User: An exposed phenylalanine sits on a helix beside two lysines in this target, a cytosolic protein from Borreliaceae. What does an antibody Fv need to fit the surface around it?

Target: MKEYYSLDLIFFSFNDNLIDRGILEYSTEPNIMAKASTEDRNFPIPSFRDPRTVVHIFDLEVSKGSFDYKLLTKLSNEQFYGNLSKAQKLKRLVFNDQMGLKIISNSAFFAEIPTRKYSADNDTVKFTIHAINCDVEKAS

Starting antibody: VH: QVQLVQSGAEVKKPGASVKVSCKAFGYISSRDLIHWVRQAPGQGLEWVGWIRLLFGETKYAQKFQGRVTMTRDTSISTAYMELSRLRSDDTAVYYCAREDSDRPHNIIDVWGQGTMVTVSS VL: DIQMTQSPSSVSASVGDRVTIACRASQDVDQEVNWYQQRPGKAPQLLIYAADNLESGVPSRFSGSGSGTDFTLTINSLQPEDFATYYCQQALFSPPTFGGGTKLEIK

This is the structural model for those sequences.
Amino acid sequence: MKEYYSLDLIFFSFNDNLIDRGILEYSTEPNIMAKASTEDRNFPIPSFRDPRTVVHIFDLEVSKGSFDYKLLTKLSNEQFYGNLSKAQKLKRLVFNDQMGLKIISNSAFFAEIPTRKYSADNDTVKFTIHAINCDVEKAS
Amino acid sequence: QVQLVQSGAEVKKPGASVKVSCKAFGYISSRDLIHWVRQAPGQGLEWVGWIRLLFGETKYAQKFQGRVTMTRDTSISTAYMELSRLRSDDTAVYYCAREDSDRPHNIIDVWGQGTMVTVSS
Amino acid sequence: DIQMTQSPSSVSASVGDRVTIACRASQDVDQEVNWYQQRPGKAPQLLIYAADNLESGVPSRFSGSGSGTDFTLTINSLQPEDFATYYCQQALFSPPTFGGGTKLEIK
Repeated sequence: MKEYYSLDLIFFSFNDNLIDRGILEYSTEPNIMAKASTEDRNFPIPSFRDPRTVVHIFDLEVSKGSFDYKLLTKLSNEQFYGNLSKAQKLKRLVFNDQMGLKIISNSAFFAEIPTRKYSADNDTVKFTIHAINCDVEKAS
Repeated sequence: QVQLVQSGAEVKKPGASVKVSCKAFGYISSRDLIHWVRQAPGQGLEWVGWIRLLFGETKYAQKFQGRVTMTRDTSISTAYMELSRLRSDDTAVYYCAREDSDRPHNIIDVWGQGTMVTVSS
Repeated sequence: DIQMTQSPSSVSASVGDRVTIACRASQDVDQEVNWYQQRPGKAPQLLIYAADNLESGVPSRFSGSGSGTDFTLTINSLQPEDFATYYCQQALFSPPTFGGGTKLEIK
């Protein structure tokens, strides 16, 4: 199992802080690249999504009490309860899976109130970050 | 085990530029940060900025925005700080320092010996 | 940026004394404060990380404590080599920020 998917190979930073402990999930909204319109009953016309309209979503699940939990909690609280301007709420985000996907944004923010999970072994908190206006590089 | 060695002292005139190098010996992760911190004579430590080695991304203190550029050359394990449009109040010792990405707590654990930059007419 | 305020700015003490240096953050930084020693003409050296953890090779006469906004560095039984300047630094938020320093002098 010589895997390129080890956590040591995945890079994620938020507000210039490396977040490297816990579980990271990447997705997009919408996740549809294209669709055919059938409004013209004789000739369906394809519609292609402008990549700039896609929101990039990063779900981070971290253990309560970890350094990343402390950092993300304080940043999330500052955004939601603090006195930041709209511009100050937008943070820099860098993601690289080192498999050809690289995403950079200066407009990332917490999208949801953090979700807590309770288990016999460990309590975790999930933070959901949206990134817009992303520079995206793809595998060749 | 890790050691940072900086380039030698520099004397510059106002309006010139200076480029200080910081060469790493031993293991440095590409995910590490190299911070630049300066210290004017008799004064405290002032953060100038950092560069992350992996992609060369940088952050600069607002005071230095537009005058500082940080780069790196990973093939020779060297980071650089260039400060332009020098003024006499830029006279200071400039340190590079490594933040270890493998340790939690964002620990800046290794410092270079410092580079004295003197700006005088 | 997080402001770090050190006090006192200087202190005179004798070998064998106990010295306490205070550091206050402008907002809650949990336990993420580091302490550095800088001897005259030398680069800073890490003493303590995350408020109360001694860096490898640091003598046990150094100790740190604190959380939230208030932190202290304590040196028990001062030695001649301890006369230096000490800096606190918060490490939770980017950019890192340093206190103004406390110069520890003989008498």

Reply: Every structure and effect here is computational, with each outcome decided by a prediction and none by an assay. Numbering runs sequentially along each chain, without an antibody scheme. The phenylalanine is target F67, and the light chain covers its helix. The heavy chain mostly faces target F11, on a strand, and the loop after it.

User: What happens in the first trial, light-chain E32->D?

Reply: This CDR-L1 glutamate lies against target F67 and forms a salt bridge with K70. Shortening it is predicted to destabilize the complex severely, and no reliable pose emerges. Aspartate keeps the charge but probably lacks the reach. The start remains the running best.

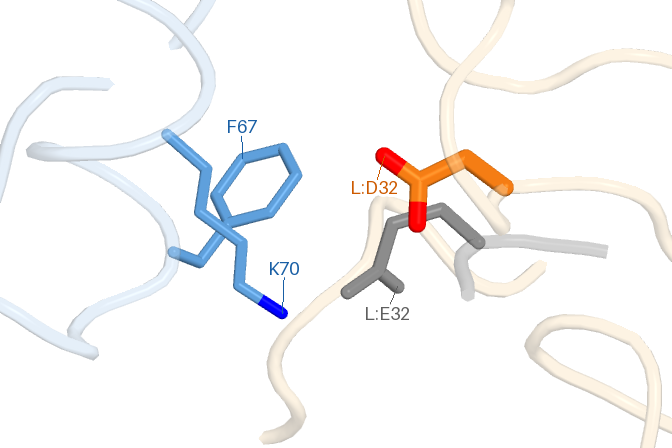
Light-chain E32->D is shown with the old side chain in gray, the new one in orange, and target F67 and K70 in blue. Each close-up shows one of several predicted models, with close polar atoms joined by dashes; some don't hold up in repeat predictions, and the text doesn't count them.

User: And heavy-chain L54->G?

Reply: The leucine, in CDR-H2, rests on target F11. Predicted affinity increases, making this the running best. Glycine has no steady contact, but heavy-chain W50 and E57 now meet target F11, and heavy-chain F55 reaches target Q98. Meanwhile heavy-chain R31 leaves target D8 and L18, and W50 leaves target D16. Removing the side chain may let its neighbors settle around F11.

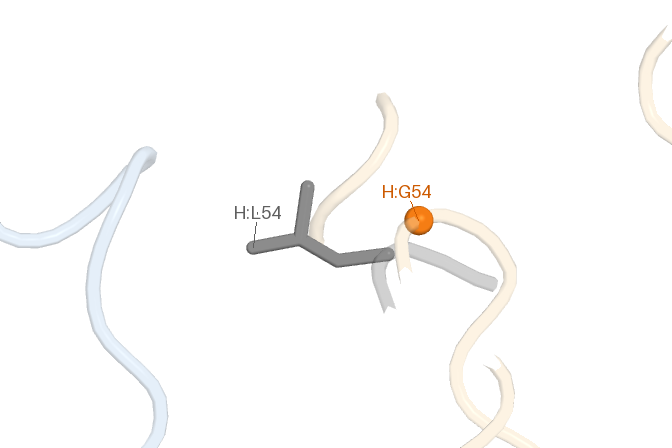
Heavy-chain L54->G is shown in an overlay, with no target residue near enough to draw.

User: What about light-chain F93->W?

Reply: This CDR-L3 ring leans on target L71 and K74. With tryptophan, predicted affinity decreases sharply. The pose is uncertain, but the larger ring may not fit against the helix.

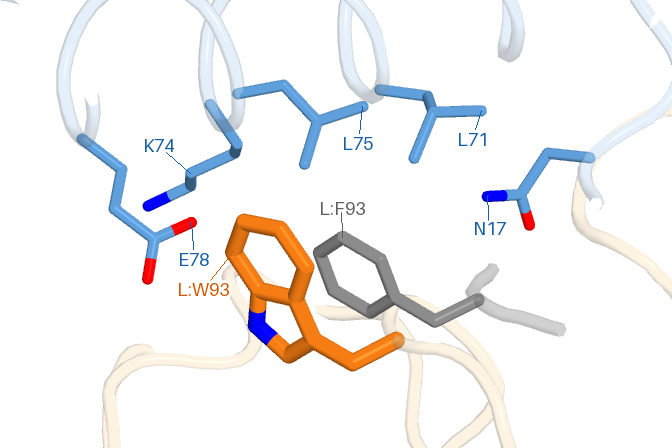
Light-chain F93->W appears with target N17, L71, K74, L75 and E78.

User: How does light-chain D28->E fare?

Reply: The aspartate, in CDR-L1, forms a salt bridge with target K74. The substitution is predicted to destabilize the complex greatly, leaving no dependable pose. An extra methylene may put the charge in the wrong place.

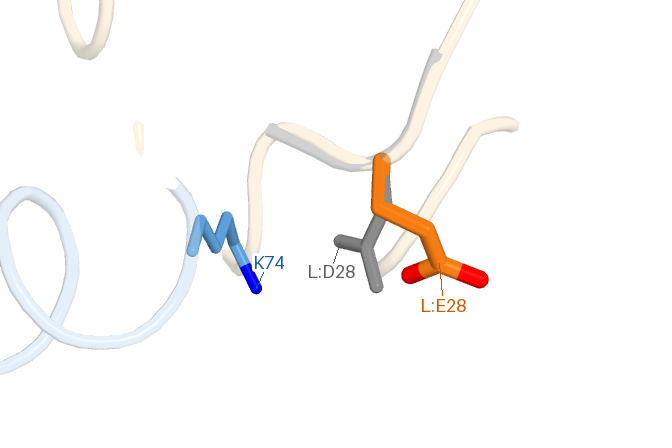
Light-chain D28->E is overlaid beside target K74.

User: What does heavy-chain F55->S do?

Reply: In the running best, this CDR-H2 ring touches target Q98. A large decrease in predicted affinity follows, and the antibody cannot be placed reliably. A small polar serine presumably cannot replace the ring's broad packing surface.

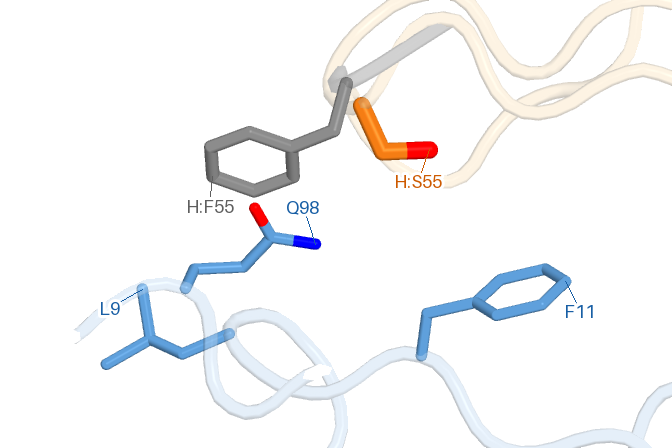
Heavy-chain F55->S is overlaid near target L9, F11 and Q98.

User: And light-chain S94->M?

Reply: This CDR-L3 serine hydrogen-bonds to the backbone of target D16. It also lies against target N17 and bonds to it through its own backbone. Methionine is predicted to destabilize the complex strongly, with no trustworthy pose. Its long nonpolar side chain probably suits this polar loop poorly.

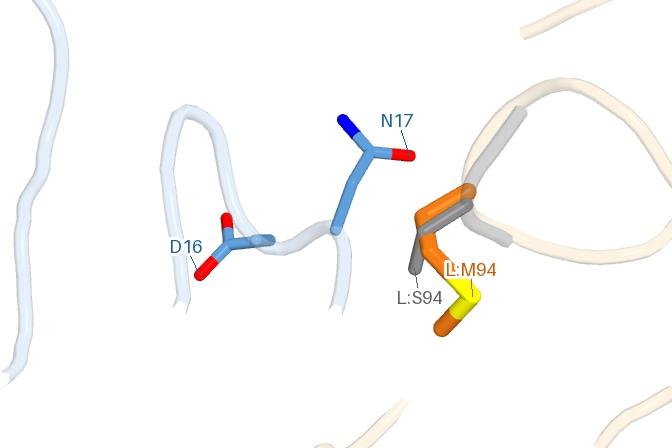
Light-chain S94->M is overlaid beside target D16 and N17.

User: What about light-chain F93->A?

Reply: This removes the ring that meets target L71 and K74. Predicted affinity decreases steeply, and the pose is unresolved. Since tryptophan also fares badly, the helix seems to favor a side chain of about phenylalanine's size.

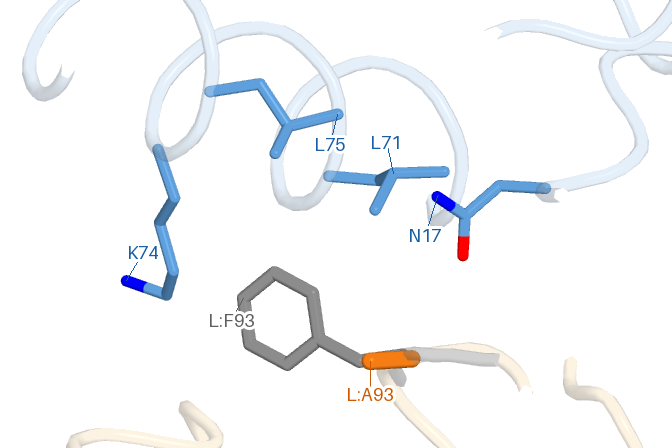
Light-chain F93->A is overlaid with target N17, L71, K74 and L75.

User: What does light-chain E32->D do with heavy-chain G54 in place?

Reply: The glutamate still touches target F67 and pairs with K70. Again the substitution is predicted to destabilize the complex severely, without a reliable pose. The apparent need for glutamate's length holds in both backgrounds.

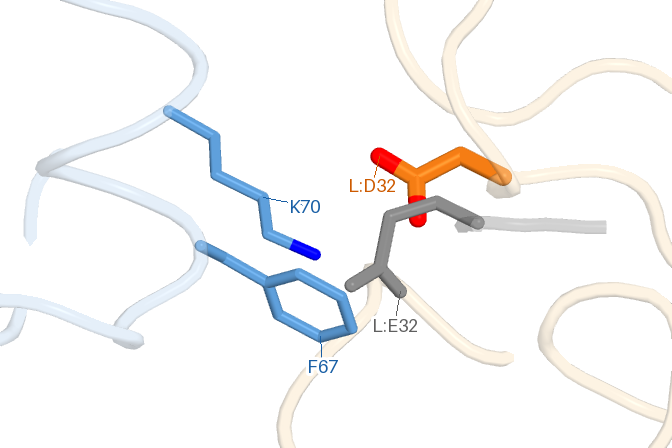
Light-chain E32->D appears beside target F67 and K70.

User: How about heavy-chain P104->L?

Reply: This CDR-H3 proline only grazes target R21 and F67. Predicted affinity decreases greatly, and no clear pose remains. Such light contacts do not explain the loss, though proline's restricted backbone may hold the loop in shape.

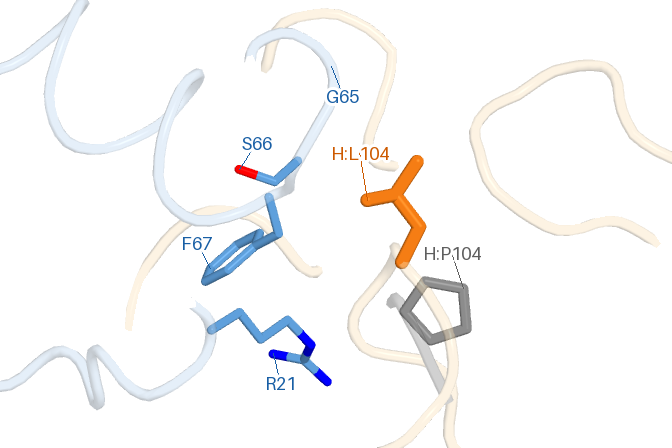
Heavy-chain P104->L is shown with target R21, G65, S66 and F67.

User: And light-chain L92->G?

Reply: The leucine, in CDR-L3, spans target F67, K70, L71 and K74. Glycine is predicted to destabilize the complex drastically. The pose is uncertain, but removing the side chain probably leaves a gap in the middle of the helix contact.

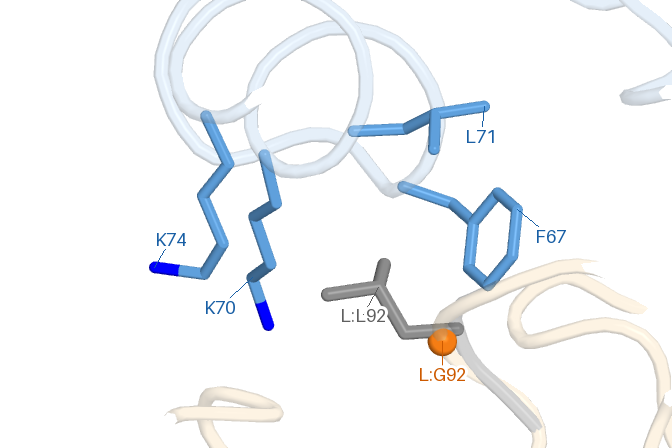
Light-chain L92->G is overlaid against target F67, K70, L71 and K74.

User: What happens with light-chain S94->Q?

Reply: This replaces the serine bonded to target D16 and N17. Predicted affinity is about unchanged, so the running best keeps serine. Glutamine rests on target D16 without those hydrogen bonds, and the pose shifts. Heavy-chain I28, S30 and R31 gain contacts with target Y5, S6 and L18, respectively. Heavy-chain W50 and E57 leave target F11, and E57 loses a hydrogen bond to target Q98. The gains may offset the losses, and the contrast with methionine suggests that polarity matters more here than size.

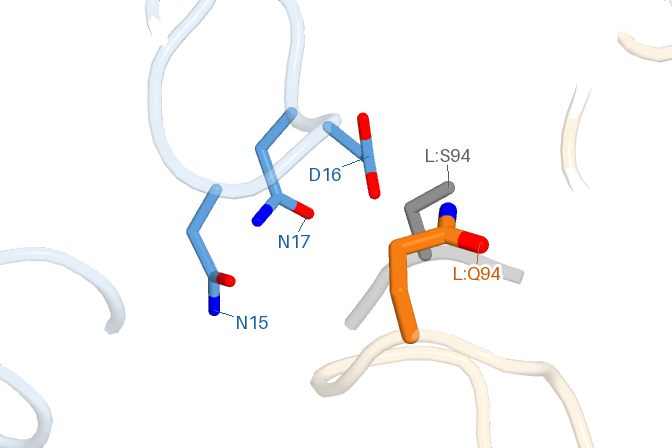
Light-chain S94->Q appears with target N15, D16 and N17.

User: What about heavy-chain L33->F?

Reply: This CDR-H1 leucine sits against target L18. With phenylalanine, predicted affinity decreases sharply and no dependable pose is found. Both side chains are hydrophobic, so the ring's bulk or shape is the likely problem.

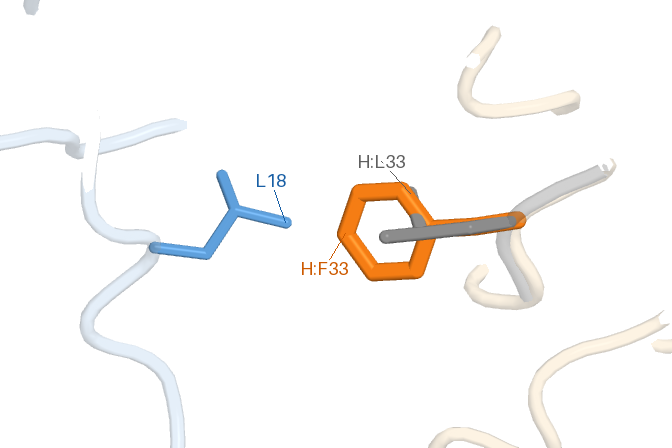
Heavy-chain L33->F is overlaid beside target L18.

User: How does heavy-chain P104->D fare?

Reply: This is the proline that brushes target R21 and F67. Aspartate is predicted to destabilize the complex, though less than leucine does, and the pose is again uncertain. A negative charge near target R21 might partly make up for lost loop rigidity.

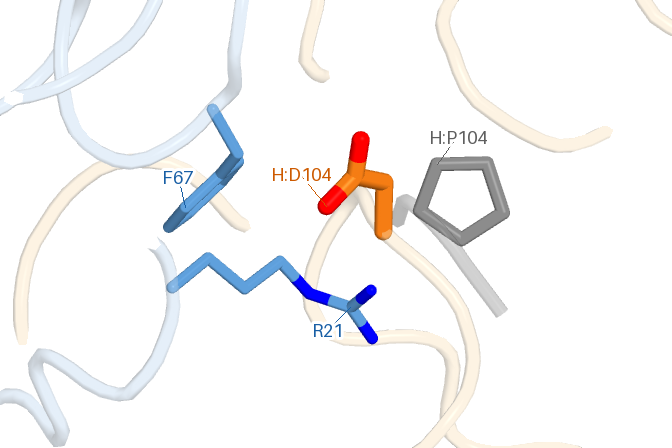
Heavy-chain P104->D is shown near target R21 and F67.

User: And heavy-chain R52->H?

Reply: The arginine, in CDR-H2, touches target F11 and hydrogen-bonds to the backbone of I10. Predicted affinity increases greatly, and the substitution joins heavy-chain L54->G in the running best. The pose shifts, with histidine against both target F11 and L18. Heavy-chain F55 gains target I10, F11 and N96, while heavy-chain E57 loses its bond to target Q98. The compact ring probably lets the loop fit this largely hydrophobic patch more closely, outweighing the lost hydrogen bonds.

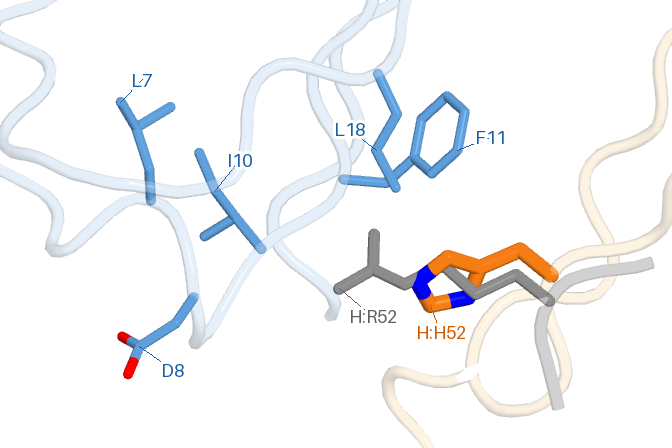
Heavy-chain R52->H appears with target L7, D8, I10, F11 and L18.

User: What does heavy-chain S101->R do?

Reply: This CDR-H3 serine has no consistent contact with the target. Arginine is predicted to stabilize the complex and is carried into the running best. It lies along target L18, hydrogen-bonds to that residue's backbone and forms a salt bridge with D20. Heavy-chain F55 also picks up target D97. These gains apparently outweigh any repulsion from the nearby positive charge of target R21.

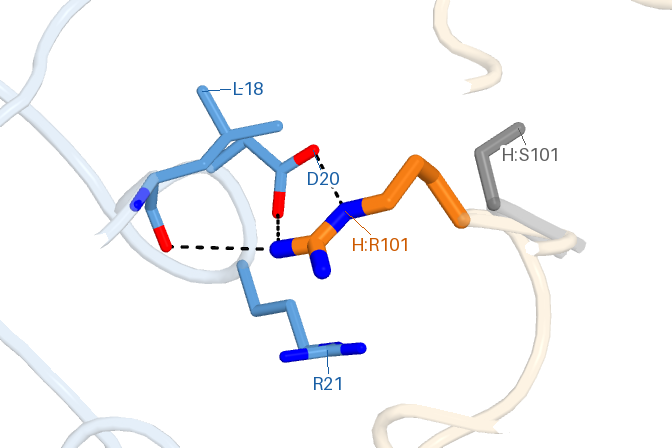
Heavy-chain S101->R is shown with target L18, D20 and R21.

User: What about light-chain L92->M?

Reply: The leucine still covers target F67, K70, L71 and K74. Predicted affinity holds roughly steady, so leucine stays. Methionine meets the same residues, and light-chain D30 gains a contact with target K74. Taken with the glycine trial, this suggests that the position needs hydrophobic bulk but allows some variation in shape.

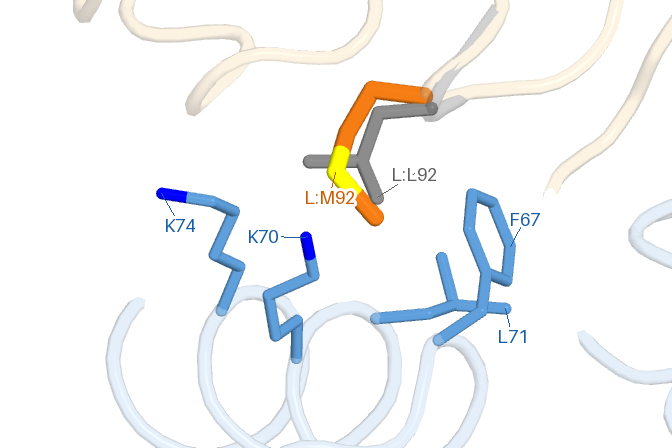
Light-chain L92->M appears against target F67, K70, L71 and K74.

User: Which design ranks highest overall?

Reply: It is the variant with heavy-chain R52->H/L54->G/S101->R and an unchanged light chain. Its predicted affinity is far above that of the start, and its interface is modelled with confidence.

Its sequence is: VH: QVQLVQSGAEVKKPGASVKVSCKAFGYISSRDLIHWVRQAPGQGLEWVGWIHLGFGETKYAQKFQGRVTMTRDTSISTAYMELSRLRSDDTAVYYCAREDRDRPHNIIDVWGQGTMVTVSS VL: DIQMTQSPSSVSASVGDRVTIACRASQDVDQEVNWYQQRPGKAPQLLIYAADNLESGVPSRFSGSGSGTDFTLTINSLQPEDFATYYCQQALFSPPTFGGGTKLEIK

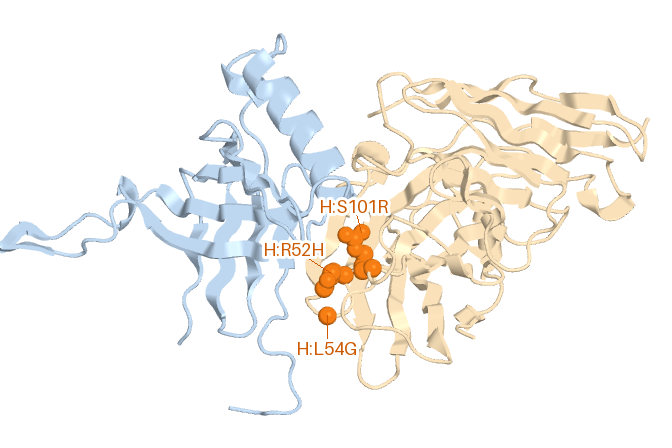
The whole complex is shown with the target in pale blue, the antibody in pale orange, and the side chains that differ from the start as orange spheres.

User: So what does this target want from a binder?

Reply: Along the target's F67 helix, the predictions favor hydrophobic packing bordered by acids. That means leucine or methionine at light-chain 92 and phenylalanine at 93, with light-chain D28 pairing with target K74, and light-chain D30 and E32 with target K70. Light-chain 94 does best with a polar side chain, serine or glutamine, beside target D16.

Around target F11 and L18, they favor heavy-chain leucine at 33, histidine at 52 and phenylalanine at 55, with glycine at 54 apparently making room. In CDR-H3, they favor an arginine at 101 that reaches target D20, and proline at 104.

The predictions argue against swapping aspartate and glutamate at light-chain 28 or 32, or putting methionine at light-chain 94. They also disfavor enlarging light-chain F93 or heavy-chain L33, cutting back light-chain L92, light-chain F93 or heavy-chain F55, and replacing the CDR-H3 proline just because it makes little contact.